# Mutating a minibinder against ribosomal protein bS6–L-glutamate ligase

The target is the ATP-grasp domain of *Escherichia coli* ribosomal protein bS6–L-glutamate ligase.

Target sequence: MQLLARQGIDLPVTGIAHSPDDTSDLIDMVGGAPLVVKLVEGTQGIGVVLAETRQAAESVIDAFRGLNAHILVQEYIKEAQGCDIRCLVVGDEVVAAIERRAKEGDFRSNLHRGGAASVASITPQEREIAIKAARTMALDVAGVDILRANRGPLVMEVNASPGLEGIEKTTGIDIAGKMIRWIE

Starting binder: SRLRRLIRRMRRKFPSPRVQRFLERQTRFFLRKMEENGGIDEELLERFIDFLEYVEEKLEEARR

The two are predicted to dock like this:
């Protein structure tokens, strides 16, 4: 993600917790609560927690640090209302886009967590930032997740192994065919 | 090692320069992601393997 920021691609504000004394500073850096706390670990399942209040954020961050876990803290884009846009980039083209909405009570809009998906219409800005993100990460095929914020589209994540079957079902687009023709 | 075997198999089956570049690029990104996350994320590894196997299947279909 640092590489994306160097190219001027807008991202949610993110901080990495390394110091035991930096909890308050981390919360301030991302703009206070609500905010997202993520575990960054190799061998354990990845935990993601939405902290609705500053007190909850402090408690969660301190608990994870007590477990000697690597964590990051990220701005929560409330105006996105639990929705993101998954853009599937193949080469220099966005070949499909879906809007994903988190199920009630879950702030993550990932399909694998039971969220709903529908075909999305993306703006030229969103199309451009998705292609730029994939290019910056040197990927021939990428899933680029975008949040619609008041300040414009933000790239939340870039994936090298996007699930194609679900997007093909939702959009009716032969993404595998487009991908193979480009790779060929 | 599962990943390594899969990649070797695909490189042998599909010698096309574009397929070789695709495999190199996607794998390099995946490995960098594992380093940034401090090691192996088993869920992410399984997703990457599933993705490559799907691509392998589609490449085989296209060769017919």
């Amino acid at each position: 993600m640092q590489l994306l920021a160097r190219q001027g691609i807008d991202l949610p504000v993110t901080g990495i917790a390394h110091s035991p004394d930096d909890t308050s500073d981390l919360i301030d850096m991302v703009g206070g609560a609500p905010l997202v706390v993520k575990l960054v670990e190799g061998t354990q399942g990845i935990g993601v927690v939405l902290a609705e209040t500053r007190q909850a954020a402090e408690s969660v961050i301190d608990a994870f640090r007590g477990l000697n876990a690597h964590i990051l803290v990220q701005e929560y884009i409330k105006e996105a209302q639990g929705c993101d846009i998954r853009c599937l980039v193949v080469g220099d083209e966005v070949v499909a886009a879906i809007e994903r909405r988190a199920k009630e009570g879950d702030f993550r809009s990932n399909l694998h967590r039971g969220g709903a998906a529908s075909v999305a219409s993306i703006t030229p800005q969103e199309r451009e930032i998705a292609i730029k993100a994939a290019r910056t990460m040197a990927l021939d095929v990428a899933g680029v997740d975008i949040l619609r914020a008041n300040r414009g589209p933000l790239v939340m994540e870039v994936n090298a192994s996007p699930g194609l079957e679900g997007i093909e079902k939702t959009t009716g687009i032969d993404i595998a065919g487009k991908m193979i023709r480009w790779i060929e | 090692s599962r990943l390594r075997r899969l990649i070797r198999r695909m490189r042998r089956k599909f010698p096309s320069p574009r397929v070789q570049r695709f495999l190199e690029r996607q794998t390099r990104f995946f490995l960098r992601k594992m380093e940034e996350n401090g090691g192996i994320d088993e869920e992410l590894l399984e997703r990457f393997i599933d993705f490559l196997e799907y691509v392998e299947e589609k490449l085989e279909e296209a060769r017919r």

All structures here are computed, so every effect on binding is a prediction rather than a measurement.

## The aromatic contacts and their borders

The first mutant combines Phe29Asp, Ile40Leu and Tyr54Lys. Binder Phe29 rests on target Met137, Leu139 and Val158 through Ala160, while Ile40 has no lasting contact. Tyr54 covers target Leu164 and Ala176 and hydrogen-bonds to Glu168.

The mutant scores below the start and yields no reliable pose. Placing charges against two largely nonpolar patches is a plausible cause.

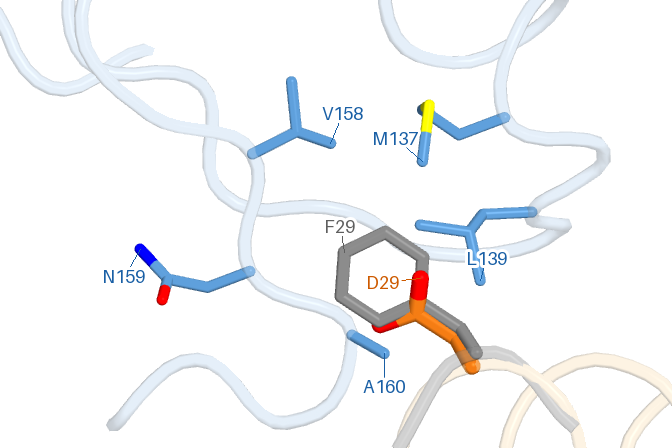
Phe29Asp, with the old side chain gray, the new one orange, and target residues including Met137, Leu139 and Ala160 blue. These views use one predicted model apiece and draw its polar contacts as dashes; the text goes by what most predictions agree on, which may be fewer bonds.

Leu31Glu, Ile40Asn and Arg47Glu alter two binder residues without steady partners and one, Arg47, that grazes target Ser161. The result is a predicted gain, and all three mutations carry forward. Glu47 only brushes target Gln44 and Ser161 and the others remain unengaged, so the contacts leave the gain unexplained.

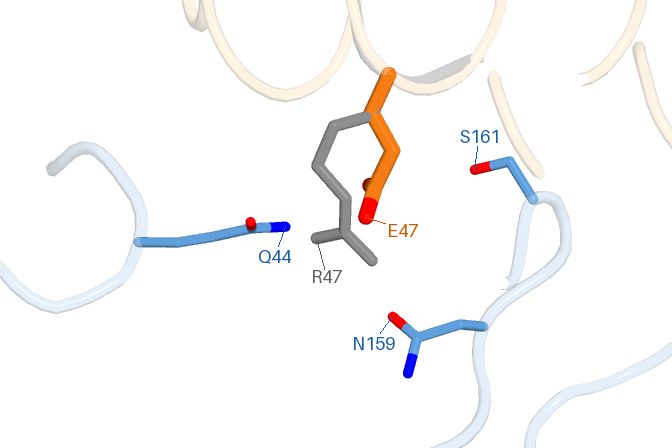
Arg47Glu beside target Gln44, Asn159 and Ser161.

## Helix 3 and the flanking salt bridges

Lys33Asn, Glu43Thr and Val55Trp come next. Binder Lys33 pairs with target Glu157, Glu43 skims target Thr43 and Gln44, and Val55 sits against target Met179.

This mutant scores below the best design so far. Trp55 additionally reaches target Leu164 and Ala176, but the salt bridge disappears and binder Phe22 and Phe29 lose some of their former contacts. Either the missing charge pair or crowding by the indole could be responsible.

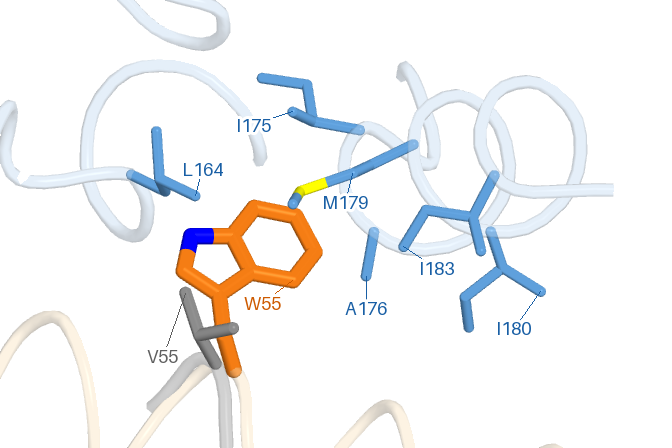
Val55Trp among target residues including Leu164, Ala176 and Met179.

Lys33Gln, Glu47Arg and Ala62Arg replace the same lysine, the lightly engaged Glu47, and an alanine at the edge of target Ile180. A slight predicted loss follows. The bridge to target Glu157 is gone again, while Arg62 meets target Ile180 and pairs with Asp174. Repulsion from nearby target Arg181 may offset that new pair.

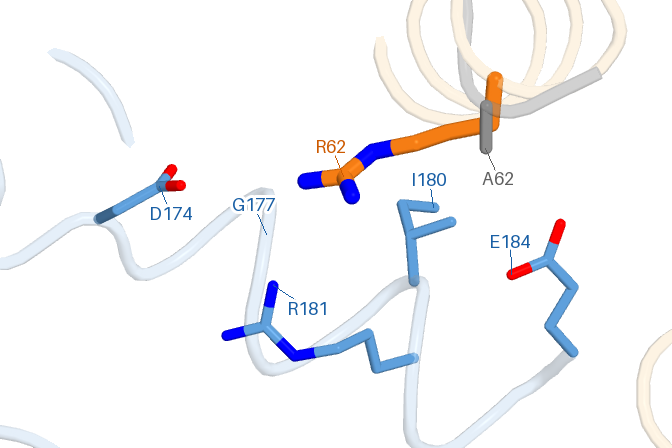
Ala62Arg near target Asp174, Ile180 and Arg181.

Another mutant carries Arg25Asn, Glu43His and Glu47His. On helix 2, binder Arg25 bridges to target Asp140 and hydrogen-bonds to the Ala138 backbone, whereas both glutamates make only glancing contacts.

The predicted loss is large. The histidines form hydrogen bonds to target Gln44 and Ser161, but Asn25 scarcely reaches the arginine's partners. A short, neutral amide probably cannot replace its length and charge.

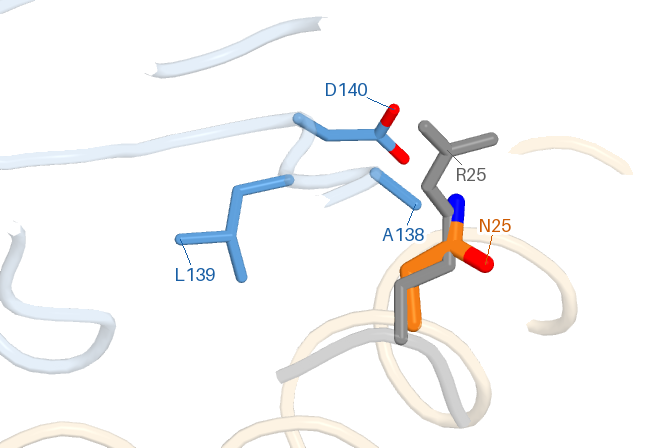
Arg25Asn with target Ala138, Leu139 and Asp140.

Glu35Arg, Glu47Arg and Ala62Phe change peripheral binder residues: Glu35 has no steady partner, Glu47 lies near target Gln44 and Ser161, and Ala62 near target Ile180. The combination scores below the best design so far. Phe62 settles on target Ile180 and Glu184 and neither arginine engages firmly, which offers no clear reason for the loss.

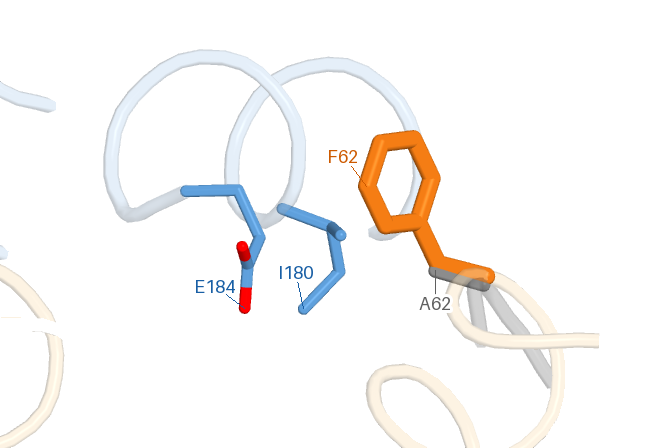
Ala62Phe against target Ile180 and Glu184.

## The start of helix 2

Val19Thr and Glu47Arg replace a binder valine that just reaches target Ile183 and the glutamate beside target Gln44 and Ser161. The pair scores above the best design so far, and both are kept.

Thr19 hydrogen-bonds to the backbone of target Ile183 through both its hydroxyl and its own backbone, while Arg47 merely grazes target Ser161. A valine-sized polar residue may suit this exposed backbone, although the mutation is not tested alone.

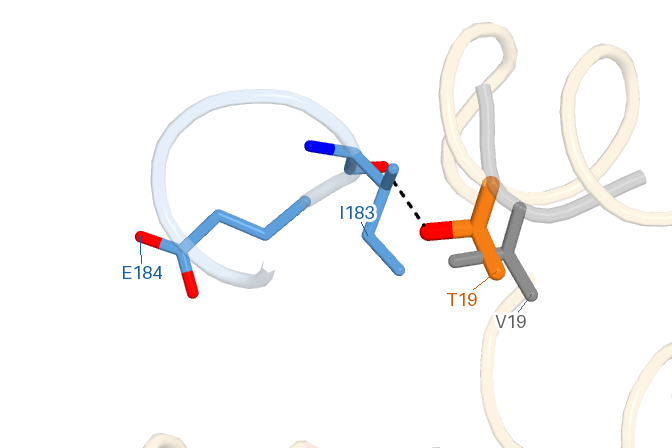
Val19Thr beside target Ile183 and Glu184.

Ser16Asn, Arg18Val and Arg47Ser follow. Binder Arg18 lies across target Trp182 and Ile183, bonding to the Trp182 backbone. Ser16 skims target Ile183 and Glu184, as Arg47 does target Ser161.

The prediction is essentially unchanged, and the mutations are not retained. Val18 contacts target Ile183 and Glu184, and Asn16 stays marginal. A hydrogen bond from Ser47 to target Ser161 may help balance the one lost with Arg18.

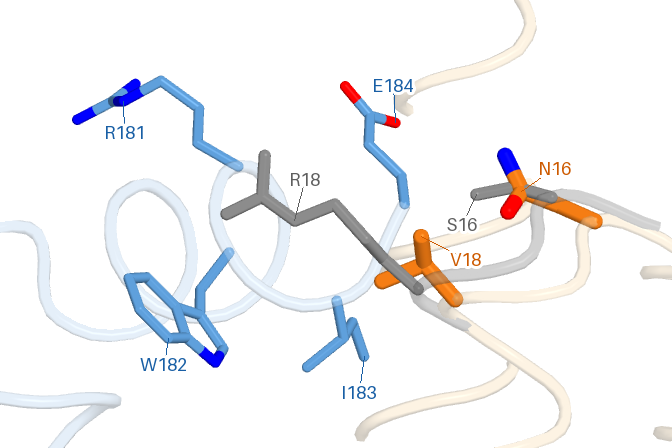
Arg18Val and Ser16Asn with target Arg181 through Glu184.

## The hydrophobic center and its polar rim

Phe29Gln and Phe51Arg replace two binder rings. Phe29 covers the target patch around Met137 and Leu139, and Phe51 lies on target Val141, Ser161, Pro162 and Met179. The mutant scores far below the best design so far and cannot be placed with confidence. Burying a charge at position 51 is a likely difficulty, though its effect cannot be separated from that of Gln29.

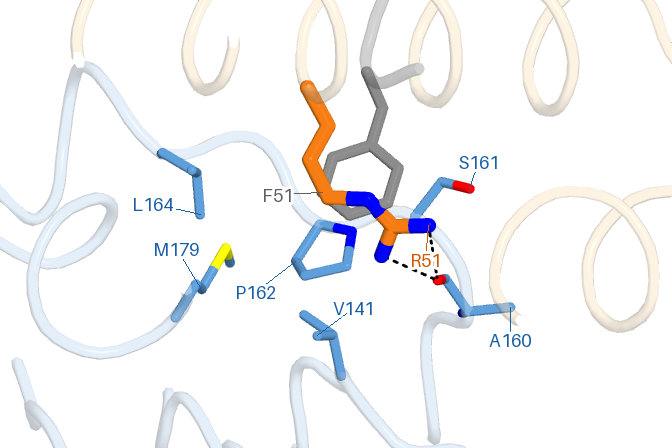
Phe51Arg with target residues including Val141, Pro162 and Met179.

Arg18Leu, Arg25Tyr and Arg47Gln remove the binder arginines that bond to target Trp182, pair with Asp140 and brush Ser161, respectively. A large predicted loss results.

Leu18 and Tyr25 still touch the target but lack the arginines' polar bonds, and Gln47 makes only faint contacts. Binder Thr19 also loses its hydrogen bonds. Packing alone seems insufficient to secure this stretch of helix 2.

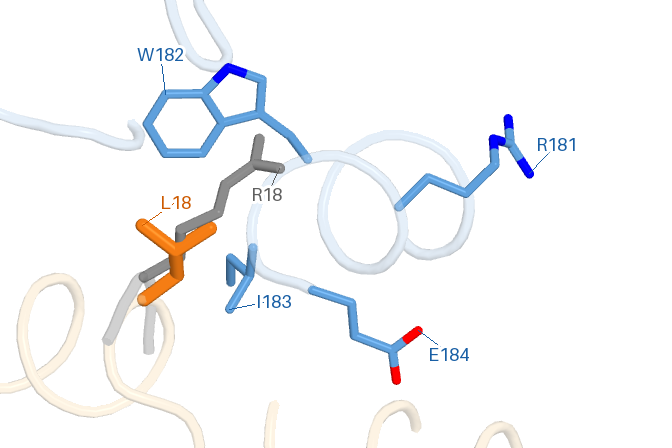
Arg18Leu near target Trp182, Ile183 and Glu184.

In the mutant with Arg18Asp, Thr19Val and Tyr54Gln, the old residues hydrogen-bond to target Trp182, Ile183 and Glu168, respectively. It scores far below the best design so far.

All those bonds vanish. Asp18 lies against target Glu184, where like charges may repel, and Gln54 hardly reaches the target's Leu164, which the tyrosine covered. Weakened contacts on both helices probably contribute.

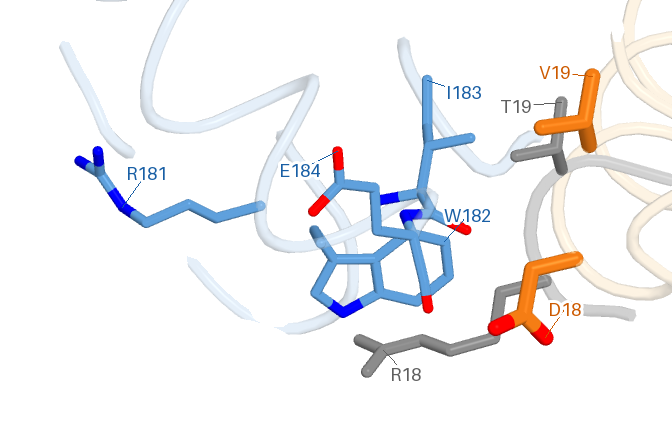
Arg18Asp and Thr19Val alongside target Arg181 through Glu184.

Arg18Tyr, Phe22Tyr and Tyr54Trp revisit the partners of target Trp182 and Glu168 and alter binder Phe22, which rests on target Val141 and Ile183. Here the predicted loss is large.

The new rings all contact the target, but the bonds to its Trp182 and Glu168 are absent. Binder Gln26 also loses hydrogen bonds to the backbone of target Asp140 and Val141, suggesting that added bulk disturbs how the helices sit.

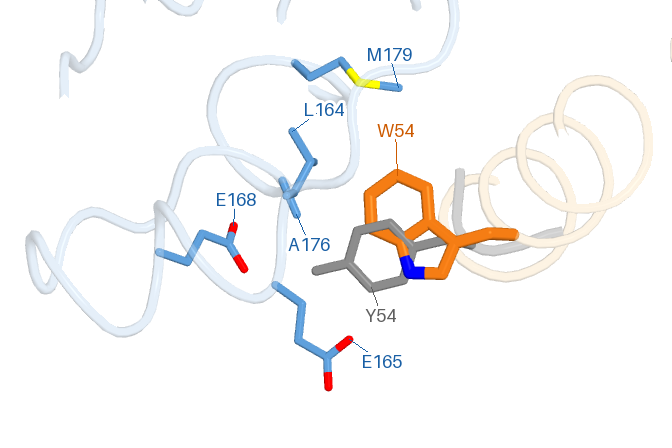
Tyr54Trp among target Leu164, Glu168, Ala176 and Met179.

Arg21Tyr, Phe22Leu and Arg32Trp all fall on helix 2. Binder Arg21 pairs with target Asp140, Phe22 spans target Val141 and Ile183, and Arg32 grazes target Met137. The mutant scores far below the best design so far, with no dependable pose. Losing a salt bridge together with the adjacent ring could explain this.

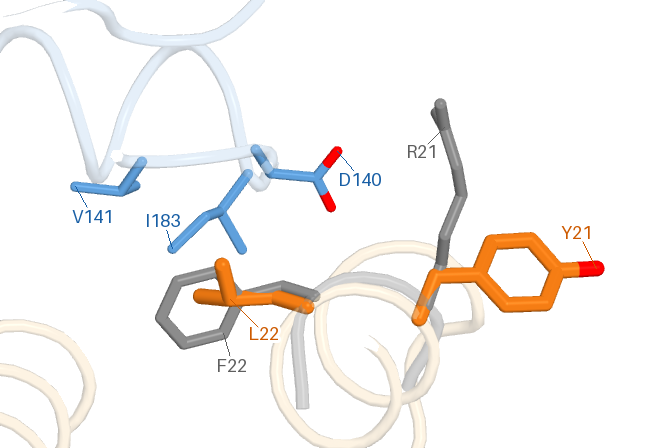
Phe22Leu and Arg21Tyr with target Asp140, Val141 and Ile183.

## Helix 2 between target Met137 and Glu184

Ser16Gly, Phe29His and Ala62Tyr change two binder residues that lightly touch the target near Glu184, plus the ring on target Met137, Leu139, Asn159 and Ala160. The mutant scores about level with the best design so far and is set aside.

His29 preserves most of the ring's contacts, and Tyr62 hydrogen-bonds to target Gly177 and Arg181. These additions may be offset by the lost bond between binder Arg18 and target Trp182.

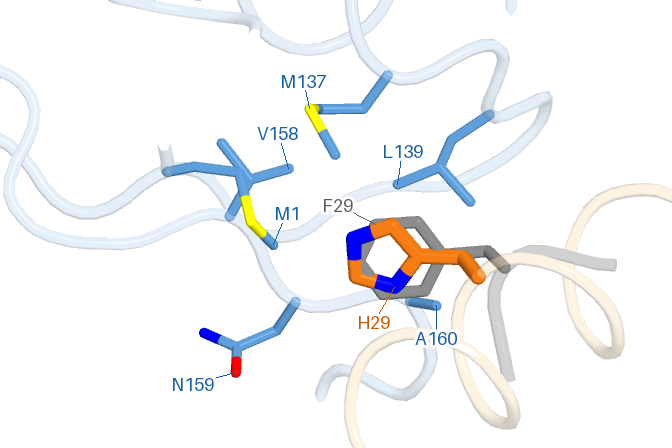
Phe29His against target residues including Met137, Leu139 and Ala160.

Ser16Gly, Phe29Gly and Arg47Glu replace the same loop serine and ring, along with the arginine skimming target Ser161. The predicted gain is large, and all three carry forward.

Gly16 has no steady partner, and Gly29 only brushes target Leu139 and Ala160. However, Glu47 now hydrogen-bonds to target Asn159 and Ser161, binder Arg32 settles on target Met137, and binder Lys33 pairs with target Glu157. Glu47 made only light contact while Phe29 was present, so removing the ring may let the surrounding polar groups engage. No mutant isolates that effect.

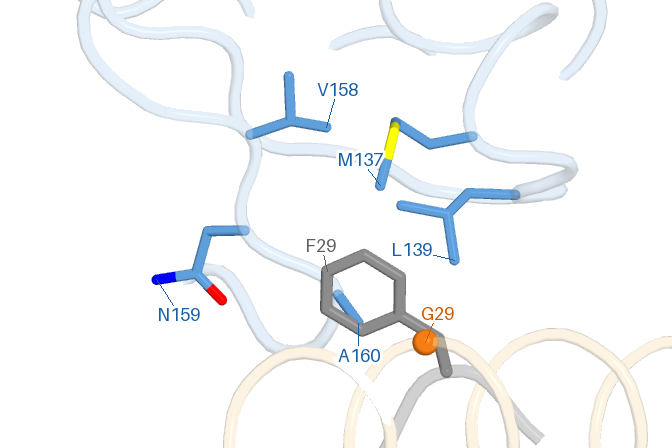
Phe29Gly with target Met137, Leu139 and Val158 through Ala160.

Arg18Leu, Thr19Asp and Arg32Val alter binder residues that hydrogen-bond to the target backbone at Trp182, Ile183 and Met137, respectively. This mutant scores far below the best design so far. Each replacement makes only slight contact, and binder Glu47 loses its hydrogen bonds too, consistent with the backbone bonds jointly holding the binder in position.

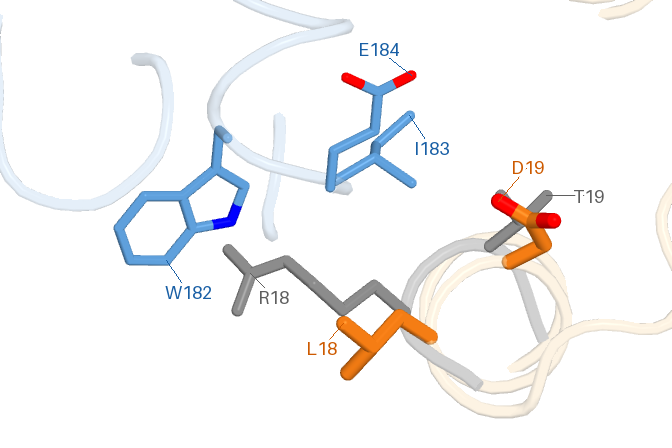
Arg18Leu and Thr19Asp beside target Trp182, Ile183 and Glu184.

## The interface as a whole

The best design overall is the Ser16Gly, Phe29Gly and Arg47Glu mutant, which inherits Val19Thr, Leu31Glu and Ile40Asn. It scores far above the start, and its interface is predicted with confidence.

Final binder: SRLRRLIRRMRRKFPGPRTQRFLERQTRGFERKMEENGGNDEELLEEFIDFLEYVEEKLEEARR

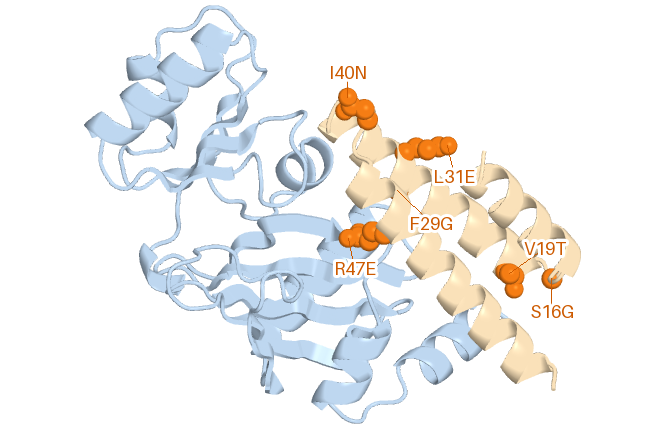
The final complex, with the target pale blue, the binder pale orange, and side chains that differ from the start as orange spheres.

The predictions favor a nonpolar center with closely matched side-chain sizes: binder Phe22 and Phe51 on target Val141, Val55 on target Met179, and Tyr54 on target Leu164 with a hydrogen bond to Glu168.

Around it, they favor hydrogen bonds to the target backbone from binder Arg18, Thr19, Arg25, Gln26 and Arg32. Positive side chains at binder positions 21, 25 and 33 complement target Asp140 and Glu157. Position 29 need not be aromatic, since glycine is favored there in company with Gly16 and Glu47, the latter bonding to target Asn159 and Ser161.

The predictions disfavor combinations that put charges on the nonpolar patches, enlarge the central side chains, or strip polar bonds from helix 2 without compensation. Because the mutations come in groups, each single-position preference remains an inference.